A leucine in a loop of the target, with a tyrosine beside it, is the landmark of this site on the damage-inducible protein DinB from Solitalea. Nearby lie a helical surface bearing aromatic side chains and several charged residues. The binder is a helical minibinder of 67 residues. All structures and binding outcomes here are computed, and none has been measured.

Target: MDILHHQYDLVKDSRQVVLHYCSAMTDEHFNVPVNNFGRGSIKTTLLHVCNTYLYWLSQFALNKEETFYQPDDINSVVDLTACFLKADEVVVEFLNAFKDPEEIITGYVSLYETNYDFGVLKLFTHVITHEFHHKGQVMSMGRILGYTPPDADILRF

Starting binder: METVREEIKEMIRKLRESPDEDGSEVIQKAKDFIRSQIRASDDDGDDDDDMSTKELKDLLPQLEIIY

Predicted starting complex, target first:
Amino acid sequence: MDILHHQYDLVKDSRQVVLHYCSAMTDEHFNVPVNNFGRGSIKTTLLHVCNTYLYWLSQFALNKEETFYQPDDINSVVDLTACFLKADEVVVEFLNAFKDPEEIITGYVSLYETNYDFGVLKLFTHVITHEFHHKGQVMSMGRILGYTPPDADILRF
Amino acid sequence: METVREEIKEMIRKLRESPDEDGSEVIQKAKDFIRSQIRASDDDGDDDDDMSTKELKDLLPQLEIIY
């Protein structure tokens, strides 16, 4: 097991705290847009996190055709958990396929109709830090909705 | 006069050239345009436009993920 697999395990451990926090919310609060924080609602913000893993690591890096999750696919935190299990499989596949963190991956970005070059470490770092950025927004949205946020840091006491 | 593909390419070009905080309105306008084209395509169930419903549906998540 290399260092990046262990690092992702730490990310997953923090995510479980966030998902548990969200599981205590009403369906209304899980779905309601909050003051333009994140990507609308807690649900859509977390879904965006999941789709970002799929896009960069699967479609871009592994050159797979992906179907991205839509808000209508998600009725509860249980459905989000399933989306993140798919993202976990993608991360493991990515890290197994690209053992050299310094390797450069060339991928096609159809939005721009051109190829881009990104390092393995850069892509991995992008998606995990992107998750933590949106984790902070989710915790802020939860506080606004009346749910005291737990400690979701990597170092928890 | 402009095709759907050309209109989308122009919106994306503008986003790339002026990626500041005011770009939020340009991003939302592009998303709304793409959604409107998806709705127009779904109404007849046939994709006679220069962009398929699949292509349009593939572009929307990328725009949301990248911007």
């Amino acid at each position: 097991m290399d260092i990046l697999h262990h690092q992702y395990d730490l990310v997953k451990d923090s995510r479980q705290v966030v998902l548990h926090y969200c599981s205590a919310m009403t369906d209304e609060h899980f779905n309601v847009p909050v003051n333009n924080f994140g990507r609308g609602s807690i649900k859509t913000t977390l879904l965006h996190v999941c789709n970002t893993y799929l896009y960069w690591l699967s479609q871009f890096a592994l050159n797979k055709e992906e179907t991205f999750y839509q808000p209508d696919d998600i009725n509860s935190v249980v459905d989000l958990t399933a989306c993140f299990l798919k993202a976990d499989e993608v991360v493991v596949e990515f890290l197994n396929a690209f053992k050299d963190p310094e390797e450069i991956i060339t991928g096609y970005v159809s939005l721009y109709e051109t190829n881009y070059d990104f390092g393995v470490l850069k892509l991995f770092t992008h998606v995990i830090t992107h998750e933590f950025h949106h984790k902070g927004q989710v915790m802020s949205m939860g506080r606004i909705l009346g749910y005291t946020p737990p400690d979701a840091d990597i170092l928890r006491f | 006069m402009e095709t759907v593909r050309e209109e989308i390419k122009e919106m994306i070009r503008k986003l790339r050239e002026s990626p500041d905080e005011d770009g939020s309105e340009v991003i939302q306008k592009a998303k709304d345009f793409i959604r409107s084209q998806i709705r127009a395509s779904d109404d007849d169930g046939d994709d006679d436009d220069d962009m398929s419903t699949k292509e349009l549906k593939d572009l929307l998540p990328q725009l949301e993920i990248i911007y």

In the starting model, binder helix 1 meets target L111, Y112, E113 and Y116. Helix 3 also reaches L111 and Y112, and lies against target N51, T52, Y55 and F68. Every mutation is in the binder, and each trial is built on and compared with the best design so far.

Problem 1. What does R5T+R16N+L59I+Y67F do to the starting design?

Solution. It gives a poorer predicted binder. Binder T5 lacks the salt bridge to target E113, and N16 loses the hydrogen bond to target Y116. Without a hydroxyl, binder F67 cannot hydrogen-bond to target Y112, while I59 only grazes target L111. Any of these losses could contribute.

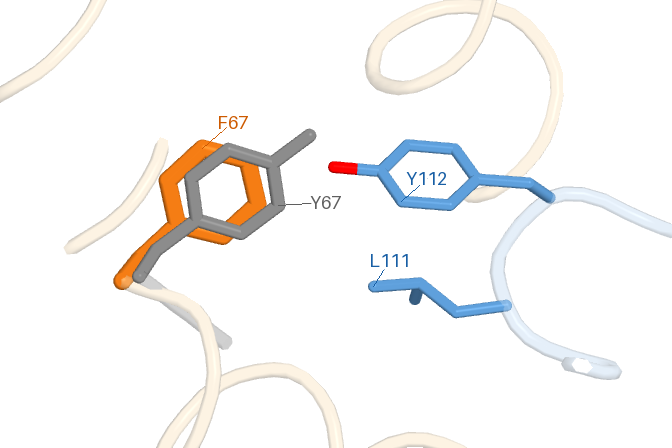
Y67F beside target L111 and Y112, with the old side chain gray, the new one orange and target residues blue. The close-ups each come from a single predicted structure, whose polar contacts are dashed; the text follows the consensus of the predictions, so the two can differ.

Problem 2. How does K54H+L59I+Q62L+L63I fare?

Solution. The variant is a poorer predicted binder, with no reliable placement on the target. Binder Q62 had hydrogen-bonded to target Y55, S110 and the L111 backbone, which a leucine side chain cannot do. That is a plausible cause, though the salt bridge from binder K54 to target E65 is also at stake.

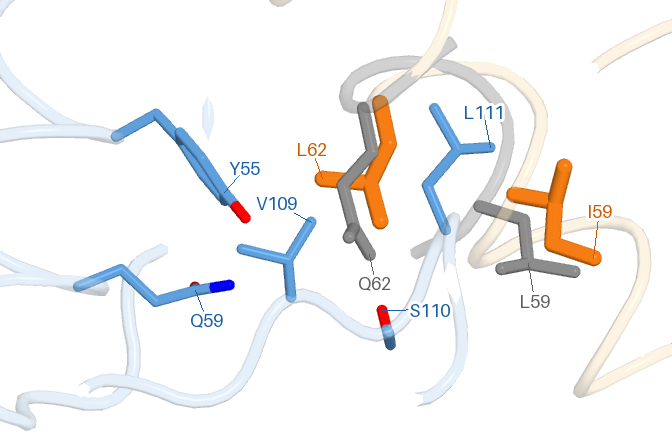
Q62L and L59I near target Y55, S110 and L111.

Problem 3. What follows from I12M+R16V+L63E+E64A?

Solution. A far poorer predicted binder results, and its bound position is uncertain. L63E puts a charge near the hydrophobic target L111, E64A removes one near target R39, and both helix 1 mutations alter residues that rested on target Y112. Their effects cannot be separated.

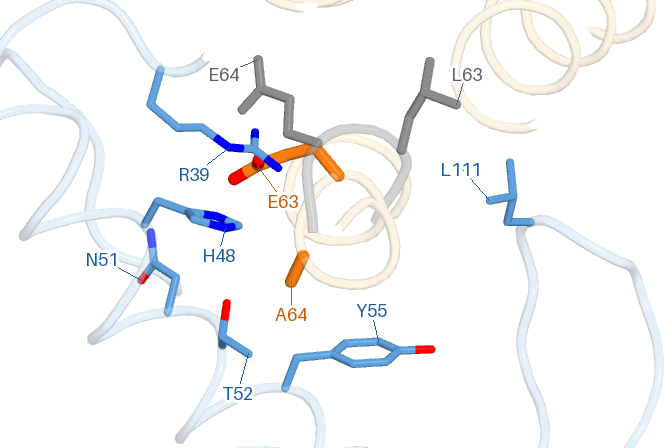
L63E and E64A near target R39, H48 and L111.

Problem 4. Where does K9L+R16I+K54R+P61V leave the design?

Solution. It is about as good a predicted binder as before, so the starting design stays. Binder L9 gives up the salt bridge to target E113 and adds contact with L111, while binder R13 now pairs with E113, perhaps compensating. Binder I16 still touches target Y112 but loses the bond to Y116. Binder R54 and V61 keep their predecessors' contacts.

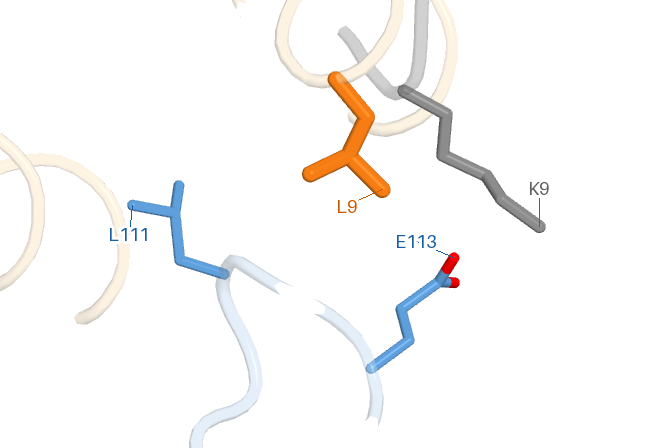
K9L beside target L111 and E113.

Problem 5. What is the effect of R16M+L59F+E64L+Y67R?

Solution. This is a much poorer predicted binder, for which no dependable complex emerges. Binder Y67 had laid its ring against target L111 and Y112, where a charged arginine may fit badly. E64L also removes an acid near target R39.

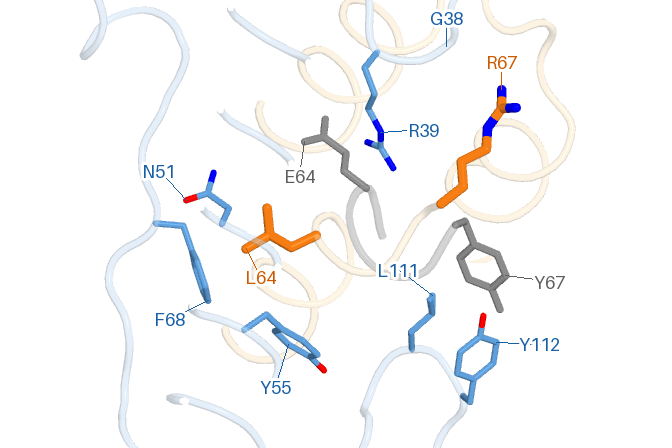
Y67R and E64L near target R39, L111 and Y112.

Problem 6. What does P61I do alone?

Solution. It makes a better predicted binder and is carried forward. Like the proline, binder I61 in helix 3 rests against target F68, and binder Q62 gains a hydrogen bond to the backbone of target S110. Isoleucine may cover the aromatic ring better, and restoring the backbone NH that proline lacks may steady the helix.

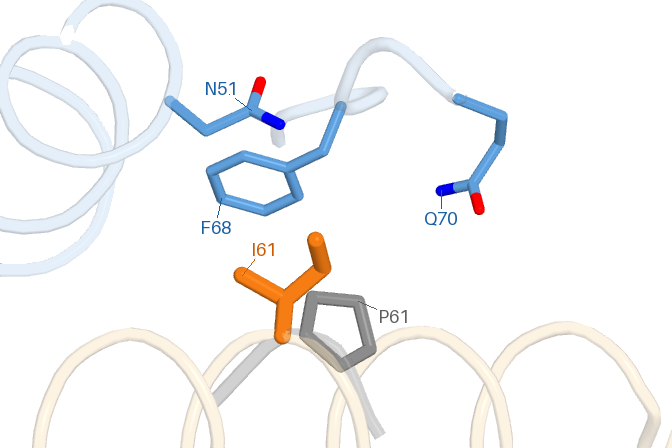
P61I among target N51, F68 and Q70.

Problem 7. How does E64K+I66V compare with the best design so far?

Solution. The pair yields a far poorer predicted binder without a trustworthy bound structure. The backbone of binder E64 had hydrogen-bonded to target R39, so a lysine here may be repelled by that arginine. I66V also shortens a side chain that leaned on target Y112.

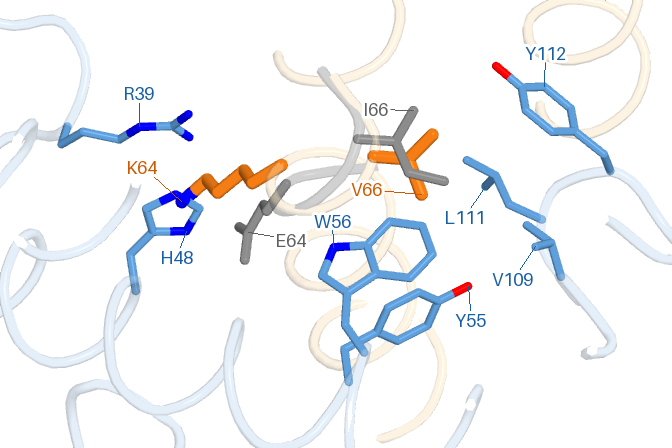
I66V and E64K near target R39, W56 and Y112.

Problem 8. What comes of K9R+D58N?

Solution. The design becomes a better predicted binder, and both mutations are kept. Binder R9 retains the salt bridge to target E113 and also lies against it. Binder D58 had no lasting contact, whereas N58 hydrogen-bonds to target Q59. A close approach of like charges, binder K31 and target R39, also disappears. Either mutation, or both, could be responsible.

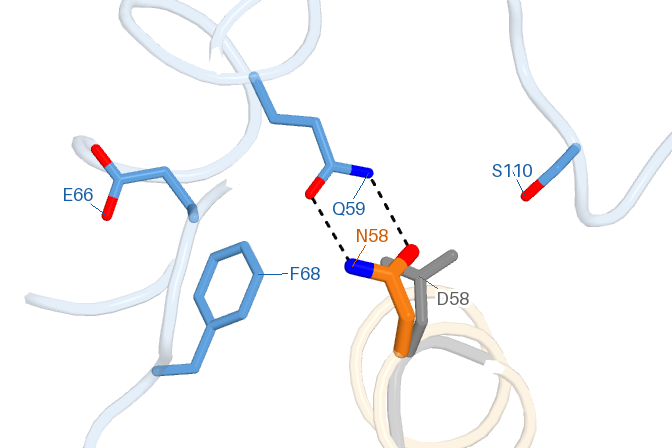
D58N near target Q59, E66, F68 and S110.

Problem 9. How does L15V affect the design?

Solution. It is neither a better nor a poorer predicted binder, and the mutation is not kept. Neither side chain at this helix 1 position makes sustained contact with the target, which may explain the tolerance, although binder K31 again approaches target R39.

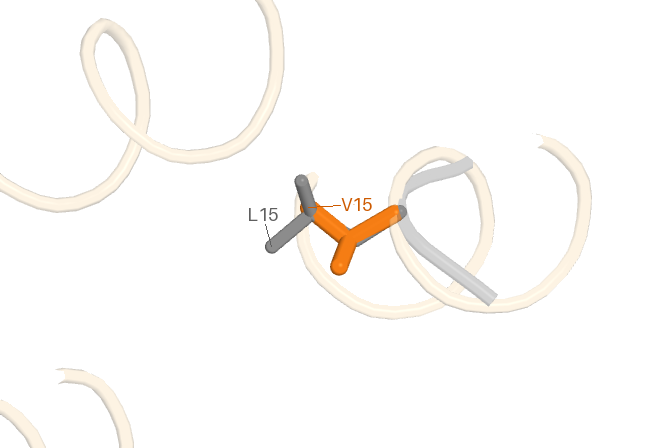
L15V, with no target residue near enough to draw.

Problem 10. What happens with E17D+S18A+Q62P+E64D?

Solution. The result is a far poorer predicted binder. Binder P62 still touches target Y55 but loses the glutamine's hydrogen bonds to Y55, S110 and L111, and it may distort helix 3. Binder N58 also lets go of target Q59. These losses probably outweigh the new salt bridge from binder D64 to target R39. Binder positions 17 and 18 remain off the interface.

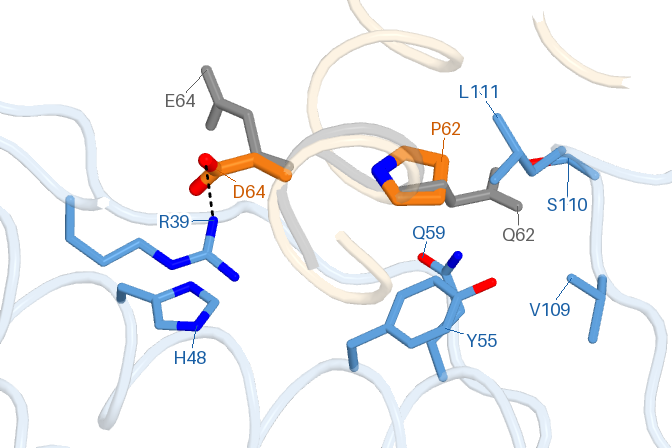
Q62P and E64D near target R39, Y55, S110 and L111.

Problem 11. How does G23R+L59Y turn out?

Solution. It produces a much poorer predicted binder. Binder R23 does not engage the target, and Y59 sits on target L111 as leucine did. Elsewhere, binder K54 and N58 lose their links to target E65 and Q59, and binder K31 nears target R39. These shifts may be the cost, even though binder I66 gains contact with target W56 and L111.

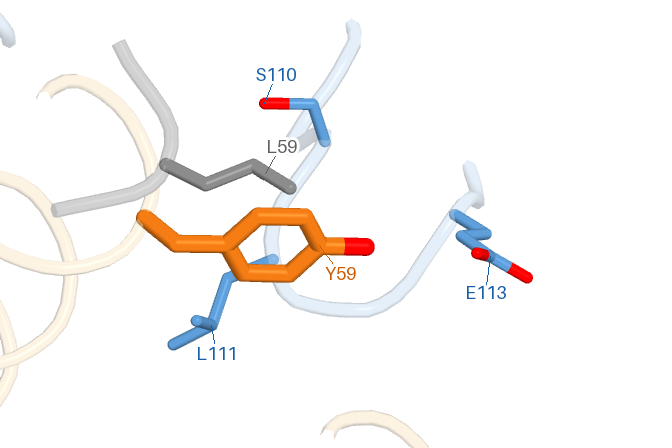
L59Y beside target S110, L111 and E113.

Problem 12. What does I61H+Q62L+I65H+I66L do?

Solution. A far poorer predicted binder emerges, with no settled position on the target. Binder I61 had covered target F68, and binder I65 had nestled among target N51, T52, Y55 and W56. The more polar histidine probably suits these surfaces less well, and Q62L again removes a hydrogen-bonding amide.

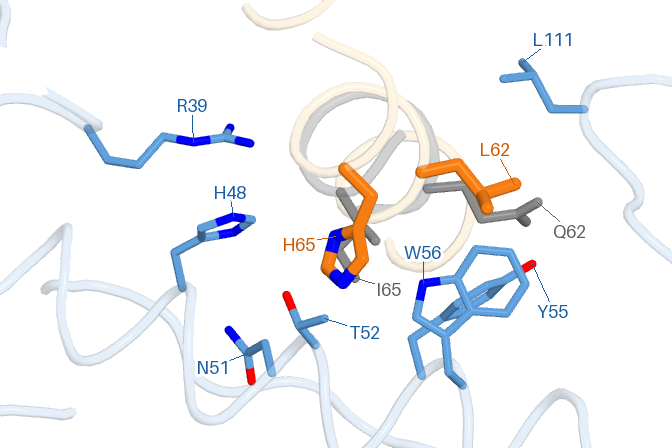
I65H and Q62L near target N51, T52, Y55, W56 and L111.

Problem 13. What is the outcome of R5Y+R9Q+L59E+E64K?

Solution. The variant is a much poorer predicted binder and cannot be placed with confidence. R9Q removes the charge that paired with target E113, L59E brings an acid to target L111, and E64K sets a positive charge near target R39. Each is a possible liability.

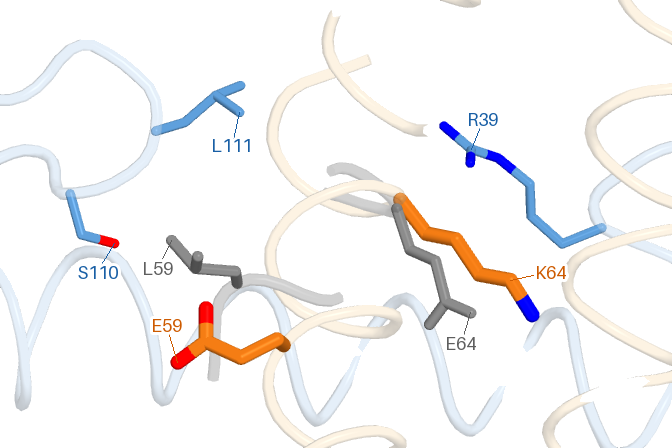
E64K and L59E near target R39, S110 and L111.

Problem 14. How does G23R+L59Y+E64D+I66L fare?

Solution. This is a better predicted binder, and all four mutations are carried forward. Binder D64 keeps the backbone hydrogen bond to target R39, adding a salt bridge to it and a hydrogen bond to target H48. Binder L66 reaches target W56 as well as Y112. Binder Y59 lies against target S110 and L111 and bonds to the S110 backbone. Binder R23 stays off the interface, and Q62 loses its hydrogen bond to target Y55.

G23R+L59Y alone fares badly in trial 11, so adding E64D+I66L reverses that outcome. The shorter acid and differently branched hydrophobic side chain may seat helix 3 better, but neither is tested singly.

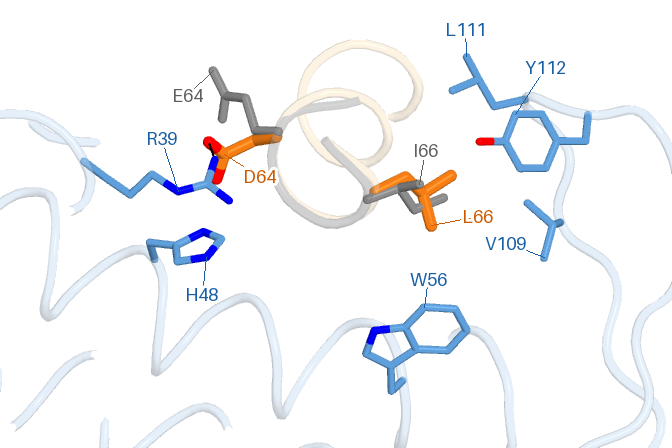
I66L and E64D near target R39, H48, W56 and Y112.

Problem 15. What follows from R5L+N58L+Y59E+D64F?

Solution. These mutations make a poorer predicted binder. Binder F64 preserves the backbone bond to target R39 but forfeits the salt bridge and the bond to H48. Binder L58 touches target Q59 without hydrogen-bonding, and binder R13 replaces R9 in pairing with target E113. Binder E59 still engages target S110 and L111, so the polar losses at binder positions 58 and 64 seem the likelier causes.

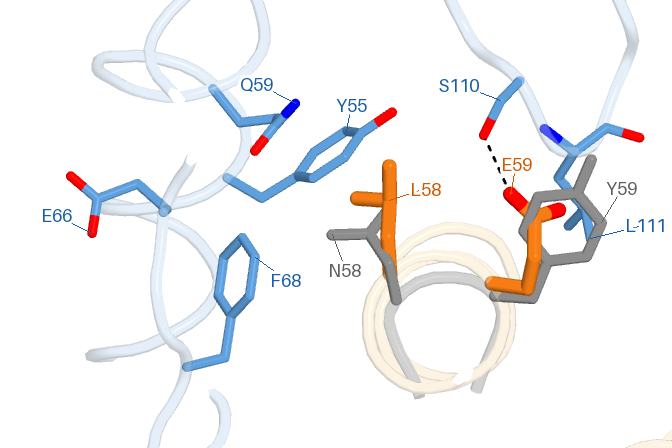
Y59E and N58L near target Q59, S110 and L111.

Problem 16. What is the effect of M11L+I34F?

Solution. The design becomes a far poorer predicted binder. Neither position is in regular contact with the target before or after, so direct contacts do not explain this. Altered packing within the binder may shift helix 1: binder R9 leaves target E113, and binder R16 trades its hydrogen bond with target Y116 for one with the Y112 backbone.

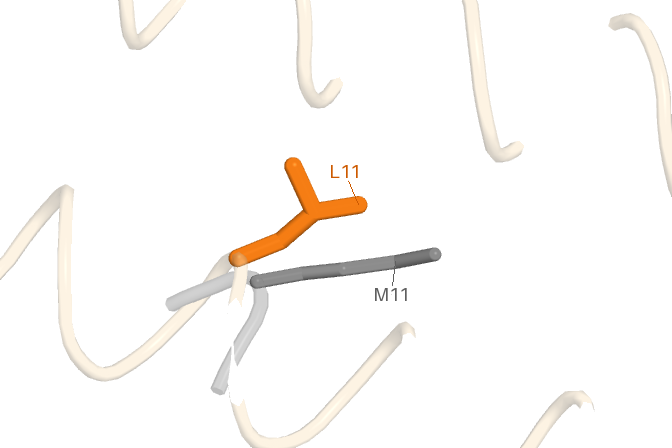
M11L, with no target residue within drawing range.

Problem 17. What comes of R5K+L63K+D64N+Y67I?

Solution. It is a much poorer predicted binder, and its placement is unreliable. D64N removes the charge that paired with target R39, Y67I removes the ring and hydroxyl that met target Y112, and L63K puts a charge where leucine touched target L111. Any of them may matter.

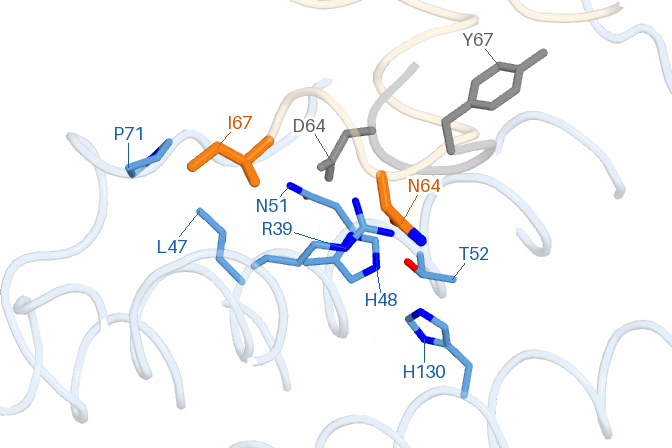
D64N and Y67I, overlaid on the earlier design's pose, with target R39, H48, N51 and T52.

The best design overall comes from trial 14 and carries K9R+G23R+D58N+L59Y+P61I+E64D+I66L. It is a far better predicted binder than the start, and its interface is modelled with confidence.

Final binder: METVREEIREMIRKLRESPDEDRSEVIQKAKDFIRSQIRASDDDGDDDDDMSTKELKNYLIQLDILY

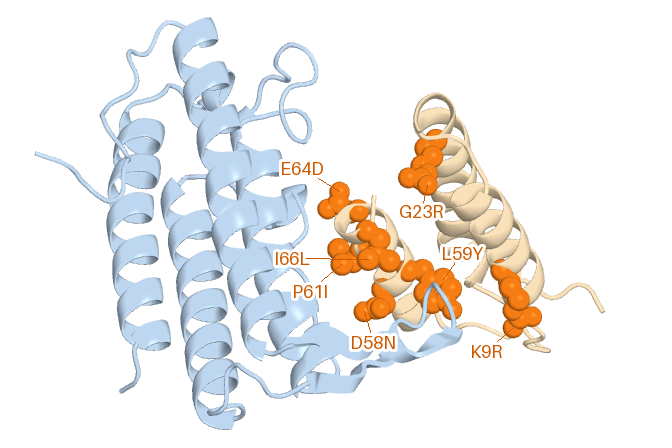
The whole final complex, with the target pale blue, the binder pale orange and side chains that differ from the start as orange spheres.

The predictions favor a binder whose helix 3 offers hydrophobic side chains to the target's nonpolar surfaces: I61 on target F68, L63 on target L111, I65 on target Y55 and W56, and L66 on target W56 and Y112. Only isoleucine at 61 shows its benefit in isolation, so the other preferences are inferred from contacts and combined mutations.

Around that packing, the models favor well-matched polar groups on the binder: glutamine at 62 for target S110 and the L111 backbone, aspartate at 64 for target R39 and H48, asparagine at 58 for target Q59, and tyrosine at 67 for target Y112. Positive side chains at binder positions 9 and 54 complement target E113 and E65, while binder I12 and R16 rest on target Y112. Tyrosine at binder position 59 appears to depend on the accompanying mutations.

The predictions disfavor variants that replace binder Q62 or Y67, remove the acid at 64, charge position 63, or put histidines at 61 and 65. They also call for care away from the interface, where M11L+I34F is costly without directly engaging the target.